Shaping a minibinder against a Bacillus DUF2262 protein

The starting design is a 93-residue minibinder that lays a strand and a helix against a DUF2262 domain-containing protein from Bacillus. All structures and outcomes here are computed predictions, and real binding may differ.

Starting design: DYVEVEPNILDQTKDSIGIEHVIRDSRGNVVRINFDGDKRSPSFTMQLVRAFREVREAAQRLARQQGRSLDVTIIVVVDEDGRIEVYVNAILN

Target, possibly one domain of the full protein: SLRTANQLMQEQAKWDSSIKSFAANQLIDLAKDRKEQDESAEKQEELTLNQFISRISLESLHVYPQGEFEVYYHDGDLFWGHVIIVTGNINGSFHDAHIAG

In silico complex, binder last:
């Protein structure tokens, strides 16, 4: 609902940080697997959770009844331009983090 | 203050993604978009996000031409009847 969106936007820095951390923990191994598949001669640093978090950026917030939400992040080239989606509830629970494209 | 969101991009895409109404403030800025019907399809949601990516980039380009930056977040609200409302939260820095 709109009330859910208002709560999230009022505390955006807190929620955004928590959601990004959840996404990083859920998806960092998948991101590392994608880098290992890149056979080009590339001088890449090891991907860390902080680098994952710093590369993704908020695109949209989708809110549903009963406090449910979906947050959409730009992937920062981690997943070939796919969208990172985190689902959760304003009670503080995060359900899932995945990519779509 | 708001940076005017380019309405031509919205007008060009509205029939393809089911935009029913575009609501503007007194300065002409888009503040709400209503969509036709009760749509909950994940593919429709992804099409919406991608369509608004172009609008967001255009608005940010206009702000940079004036030496400023614009933070834009798209907010999609789905009610219990499945109706979708889209809000644009734009903050000029």
């Amino acid at each position: 609902s709109l009330r859910t969106a208002n709560q999230l936007m009022q505390e955006q820095a807190k929620w955004d940080s928590s959601i990004k951390s959840f996404a990083a923990n859920q998806l960092i191994d998948l991101a590392k697997d994608r880098k290992e598949q890149d056979e080009s001669a590339e001088k890449q640093e090891e991907l860390t959770l902080n680098q994952f978090i710093s590369r993704i950026s908020l695109e949209s917030l989708h809110v549903y009844p009963q406090g449910e939400f979906e947050v959409y992040y730009h992937d920062g080239d981690l997943f070939w331009g796919h969208v990172i989606i985190v689902t959760g509830n304003i009670n503080g629970s995060f359900h899932d983090a995945h990519i779509a494209g | 203050d708001y940076v005017e969101v380019e309405p031509n991009i919205l007008d060009q895409t509205k029939d393809s993604i089911g935009i029913e109404h575009v609501i503007r403030d007194s300065r002409g800025n888009v503040v709400r978009i209503n969509f036709d019907g009760d749509k909950r399809s994940p593919s429709f949601t992804m099409q919406l996000v991608r369509a608004f990516r172009e609008v967001r980039e255009a608005a940010q380009r206009l702000a940079r031409q004036q030496g400023r930056s614009l933070d834009v977040t798209i907010i999609v609200v789905v009610d219990e009847d499945g109706r979708i409302e889209v809000y644009v939260n734009a903050i000029l820095n």

The binder's fourth strand extends a target sheet: I74, V76 and V78 form backbone hydrogen bonds with target E59, L61 and V63. Nearby, binder I75 rests against target M9, and binder E80 against target P65. From the binder's first helix, M46 meets target V83, V49 meets target Y72, and R53 forms a salt bridge with target E59. Every substitution is in the binder, and each candidate is compared with the template, the best design so far.

Q: What does I74T, in the fourth strand, do?

A: Predicted affinity is about the same, so the template stays. Threonine loses the contact with target S60 but keeps the backbone bonds to target E59 and L61. Like isoleucine, it is beta-branched and suits a strand.

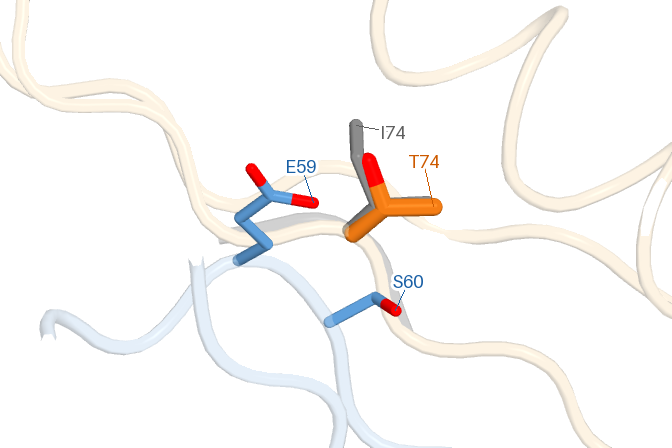
I74T beside target E59 and S60, with the old side chain gray, the new one orange and target residues blue. Here and below, any dashes link polar atoms that lie close in one sampled model; the text goes by what most predictions agree on, which may be fewer bonds.

Q: And I75V, one position along?

A: This leaves predicted affinity essentially unchanged and is not kept. Isoleucine leans on target M9, while the shorter valine only grazes target A5, M9 and L61. Snug packing here seems dispensable.

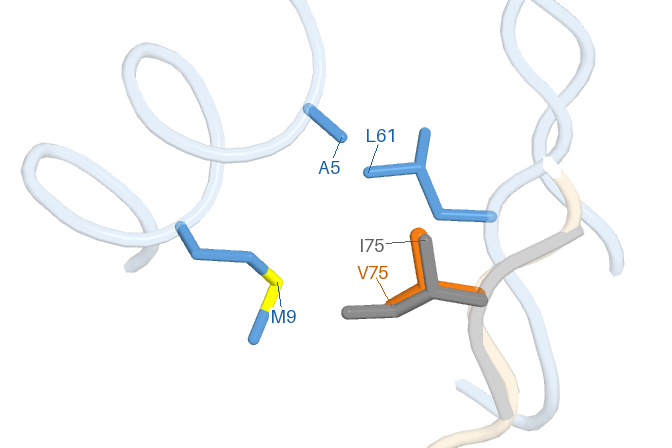
I75V with target A5, M9 and L61.

Q: How does A59G, in the first helix, fare?

A: Predicted affinity holds level, and alanine stays. Neither residue has a lasting target contact, and glycine's tendency to loosen helices carries no evident cost.

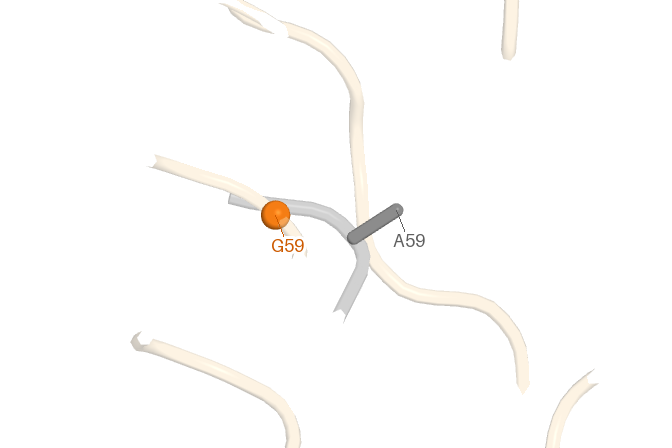
A59G, with no target residue near enough to draw.

Q: What if E80D shortens a loop side chain?

A: There is no real change in predicted affinity, and the template stands. Aspartate preserves both the negative charge and the contact with target P65.

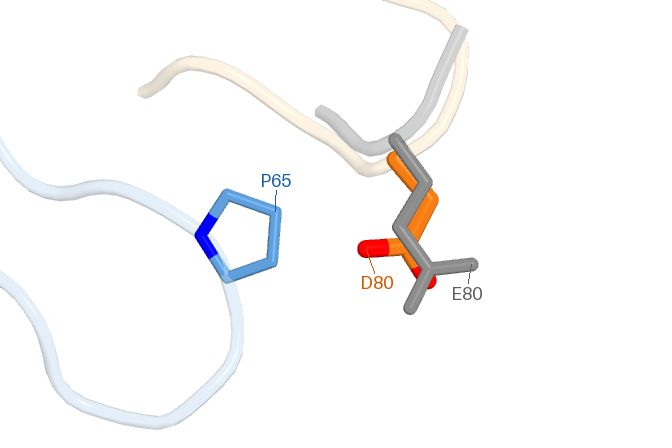
E80D with target P65.

Q: What about the opposite exchange next door, D79E?

A: The candidate roughly matches the template in predicted affinity and is set aside. Aspartate brushes target P65; glutamate also reaches target S1 and L2, but all these contacts are faint.

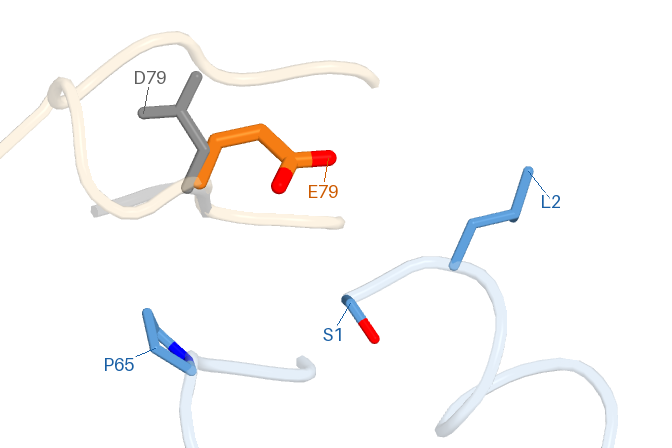
D79E with target S1, L2 and P65.

Q: What happens when V49H/I74T alters helix and strand together?

A: Predicted affinity is higher, and this becomes the template. Histidine keeps valine's contact with target Y72, adds packing against target E59 and V83, and hydrogen-bonds to target E59 and S60. Binder T45 gains a hydrogen bond to target Y72, while T74 keeps the strand pairing. Since I74T alone is neutral, histidine is the likely contributor, its polar ring plausibly suiting this partly polar, partly oily patch.

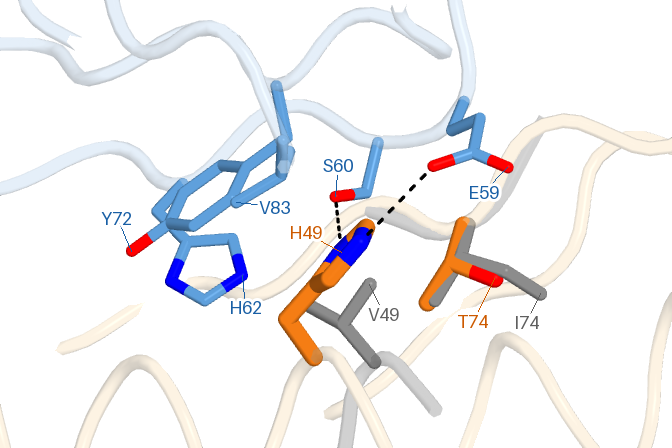
V49H/I74T with target E59, S60, H62, Y72 and V83.

Q: How does V78P/N89F, in the fourth and fifth strands, compare?

A: Predicted affinity is much lower, and the candidate, which cannot be placed reliably, is dropped. In the template, V78 bonds to the backbone of target V63 and lies against target Y64, while N89 only skims target M9. Proline lacks an amide hydrogen and may break the pairing, although N89F could share the blame.

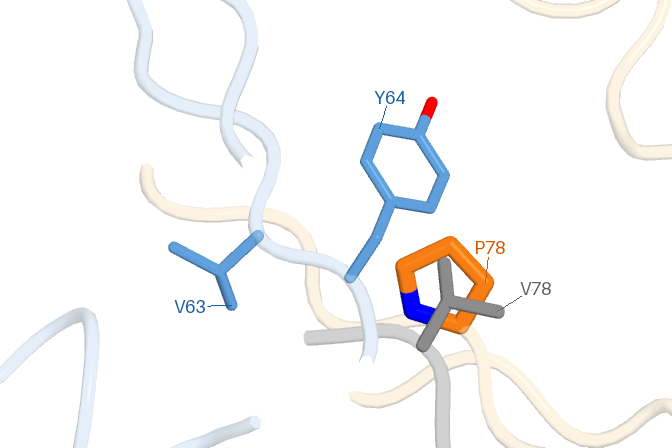
V78P with target V63 and Y64.

Q: What follows from R40N, in a loop?

A: Predicted affinity hardly moves, so arginine stays. Its contact with target Y64 disappears with the shorter asparagine, suggesting that the contact contributes little.

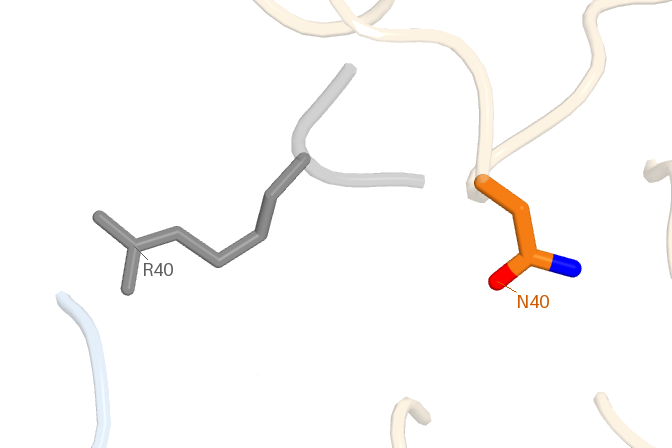
R40N, with the old binder laid onto the new pose and no target residue close enough to draw.

Q: And T45M/D79V, in the first helix and fourth strand?

A: The pair gives far lower predicted affinity, with no dependable bound arrangement, and is discarded. Methionine removes the hydroxyl of T45, which hydrogen-bonds to target Y72, and valine removes a charge near target P65. Crowding or lost polarity could be responsible, but the substitutions cannot be separated.

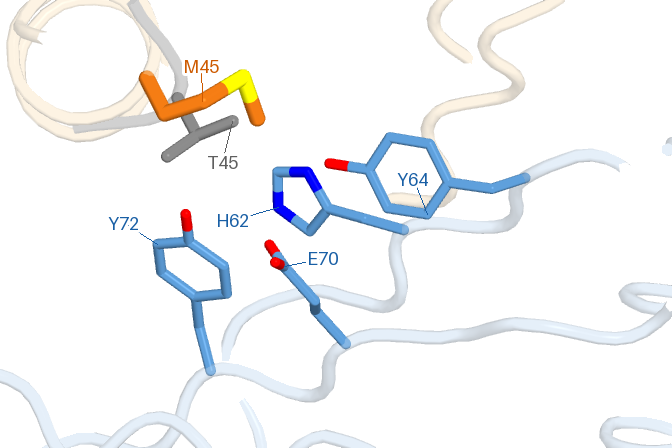
T45M with target H62, Y64, E70 and Y72.

Q: What does a ring in the fourth strand, I75F, do?

A: Predicted affinity is about level, and the template is retained. Phenylalanine reaches beyond target M9 to L8, W15 and L61. Binder T74 now touches target S60, and binder Y87 touches target A5 and bonds to the backbone of target L2. However, binder T45 loses its hydrogen bond and binder V77 leaves target S1 and L2, so gains and losses may cancel.

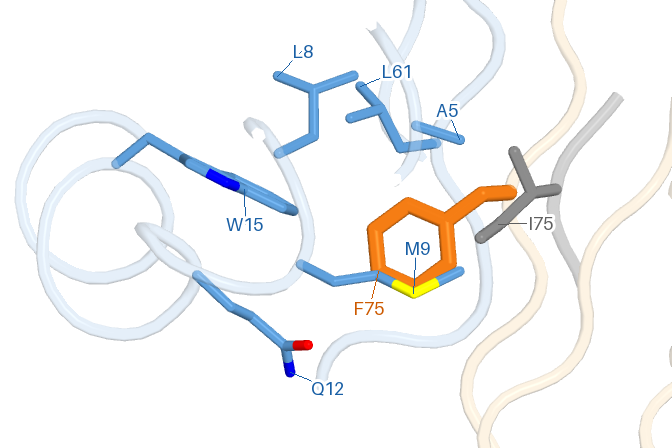
I75F with target A5, L8, M9, Q12, W15 and L61.

Q: Back in the loop, how does R40K fare?

A: With similar predicted affinity, it is not adopted. Lysine keeps the positive charge and the contact with target Y64, and binder T74 picks up target S60 to no apparent benefit.

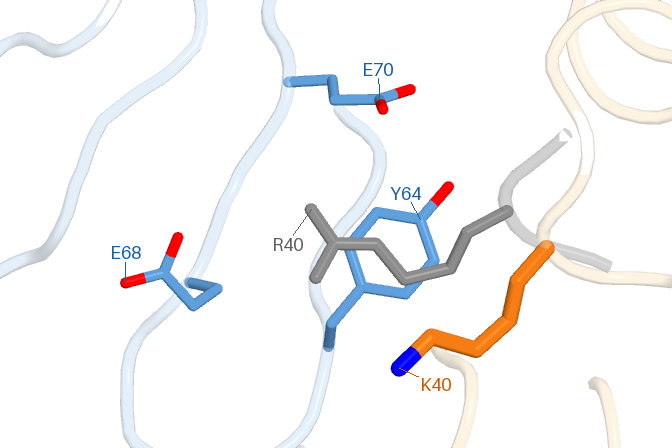
R40K with target Y64, E68 and E70.

Q: What if R56F/E80L puts hydrophobic residues in the helix and a loop?

A: Predicted affinity is far lower, so neither is kept. In the template, R56 forms a salt bridge with target E59 and E80 rests on target P65. Phenylalanine cannot supply that bridge, a plausible cause, but two charges go at once and the candidate's placement is too uncertain to interpret.

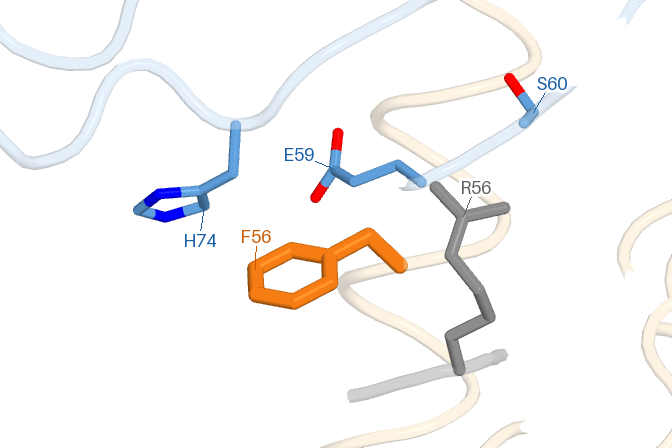
R56F laid onto the earlier design's pose, with target E59, S60 and H74.

Q: What comes of R40H/L48K, in a loop and the helix?

A: Lower predicted affinity leaves the template in place. Position 40 loses target Y64, position 48 loses target H62, and the hydrogen bonds from binder T45 to target Y72 and binder H49 to target S60 vanish. Because R40N loses Y64 harmlessly, suspicion falls on replacing oily leucine with charged lysine, though that is not tested alone.

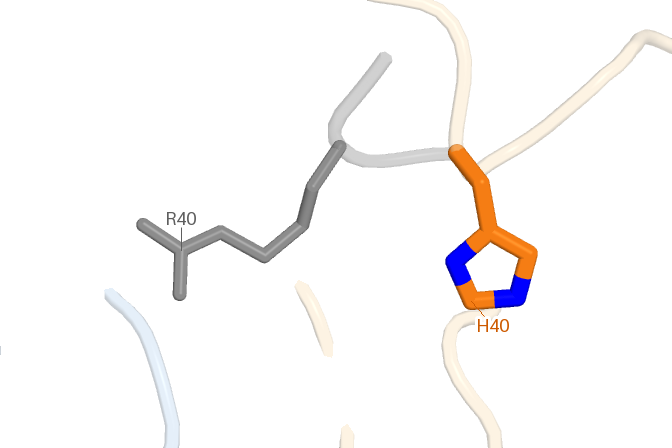
R40H, with the old binder laid onto the new pose and no target residue within drawing range.

Q: How about R56E/E80Q?

A: Predicted affinity is much lower, and the pair is rejected. Glutamate gains a hydrogen bond to target H74 but replaces the salt bridge with a like charge beside target E59. Binder T45 and H49 again lose their bonds to target Y72 and S60, while glutamine still touches target P65. Repulsion is a reasonable inference, although both candidates that replace R56 also remove the charge at binder position 80.

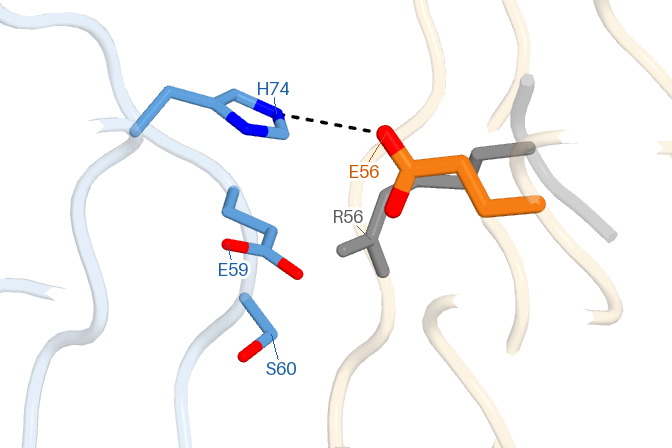
R56E with target E59, S60 and H74.

Q: What does V3K/V76R do in the first and fourth strands?

A: It ends far lower in predicted affinity, without a trustworthy pose, and is left behind. Binder V3 has no stable target contact, whereas V76 pairs with the backbone of target L61 and V63 and lies against target H62. A long, charged arginine may disrupt this central spot, though V3K could also disturb the fold.

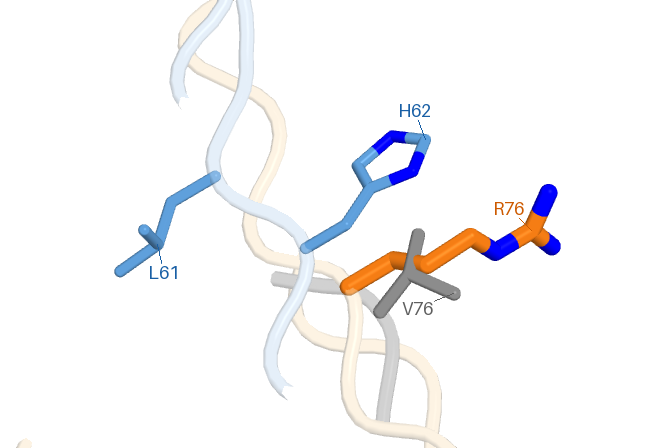
V76R with target L61 and H62.

Q: And H21F, in the second strand?

A: Predicted affinity is much higher, making this the new template. Neither side chain has a steady hold on the target. Elsewhere, binder R53 gains a hydrogen bond to the backbone of target G81, while binder R40 leaves target Y64, T45 loses its bond to target Y72, and H49 stops packing against target E59. These contacts do not explain so large a gain; an effect on the binder's own fold is one possibility.

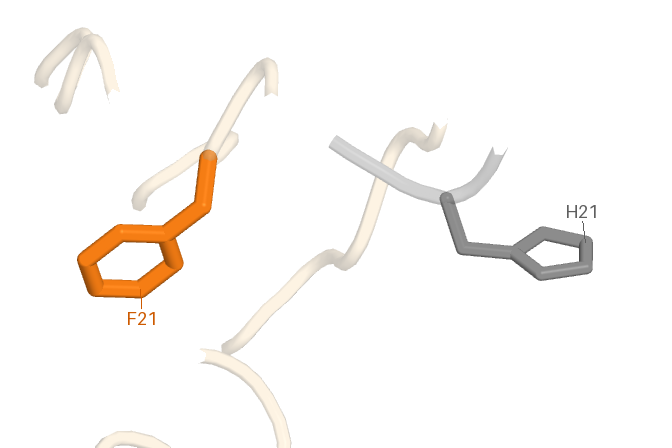
H21F, with the old binder laid onto the new pose and no target residue near enough to show.

Q: What happens with H49V/E85Q, which restores the helix's valine and alters the fifth strand?

A: Predicted affinity is little changed, and the template stays. Histidine touches target Y72 and V83, valine only Y72, and binder F52 gains a contact with target S60. Position 85 has no lasting target contact either way. With F21 present, histidine's earlier advantage seems to fade, unless E85Q compensates.

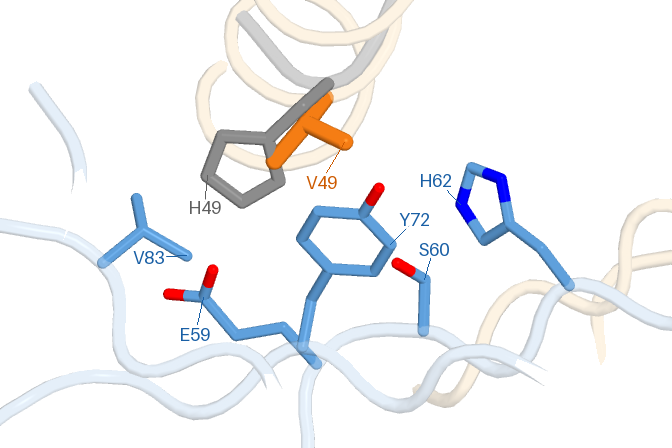
H49V with target E59, S60, H62, Y72 and V83.

The best design overall carries H21F/V49H/I74T, with much higher predicted affinity than the start and a confidently modelled interface.

Final design: DYVEVEPNILDQTKDSIGIEFVIRDSRGNVVRINFDGDKRSPSFTMQLHRAFREVREAAQRLARQQGRSLDVTTIVVVDEDGRIEVYVNAILN

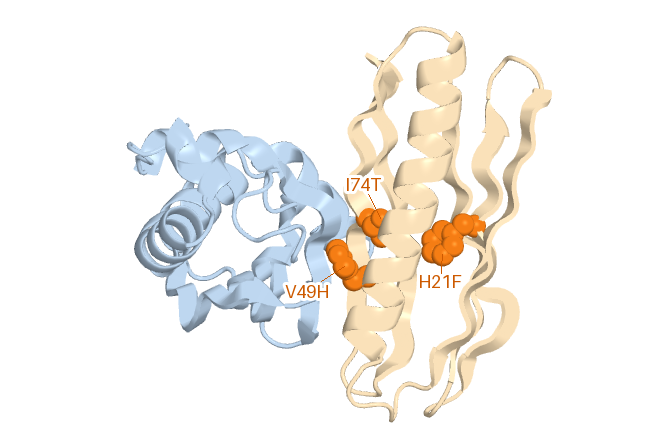
The final complex, with the target pale blue, the binder pale orange and side chains that differ from the start as orange spheres.

For this target, the predictions favor a binder strand whose positions 74, 76 and 78 pair with target E59, L61 and V63. Beta-branched residues suit it: threonine or isoleucine at 74, and valine at 76 and 78. Binder position 75 accepts hydrophobic side chains of several sizes near target M9, and position 80 accepts either acidic residue against target P65.

On the binder's helix, the favored design has methionine at 46 against target V83 and A100, histidine at 49 against target Y72 (valine also appears tolerable), and arginine at 53 for target E59 and G81. Away from direct contact, phenylalanine is strongly favored over histidine at binder position 21.

What to avoid is less certain, because every loss comes from paired substitutions. The predictions caution against proline or a bulky charge in the pairing strand, against replacing binder R56 and E80 together, including with an acid facing target E59, and against the pairs that disturb binder T45 or L48.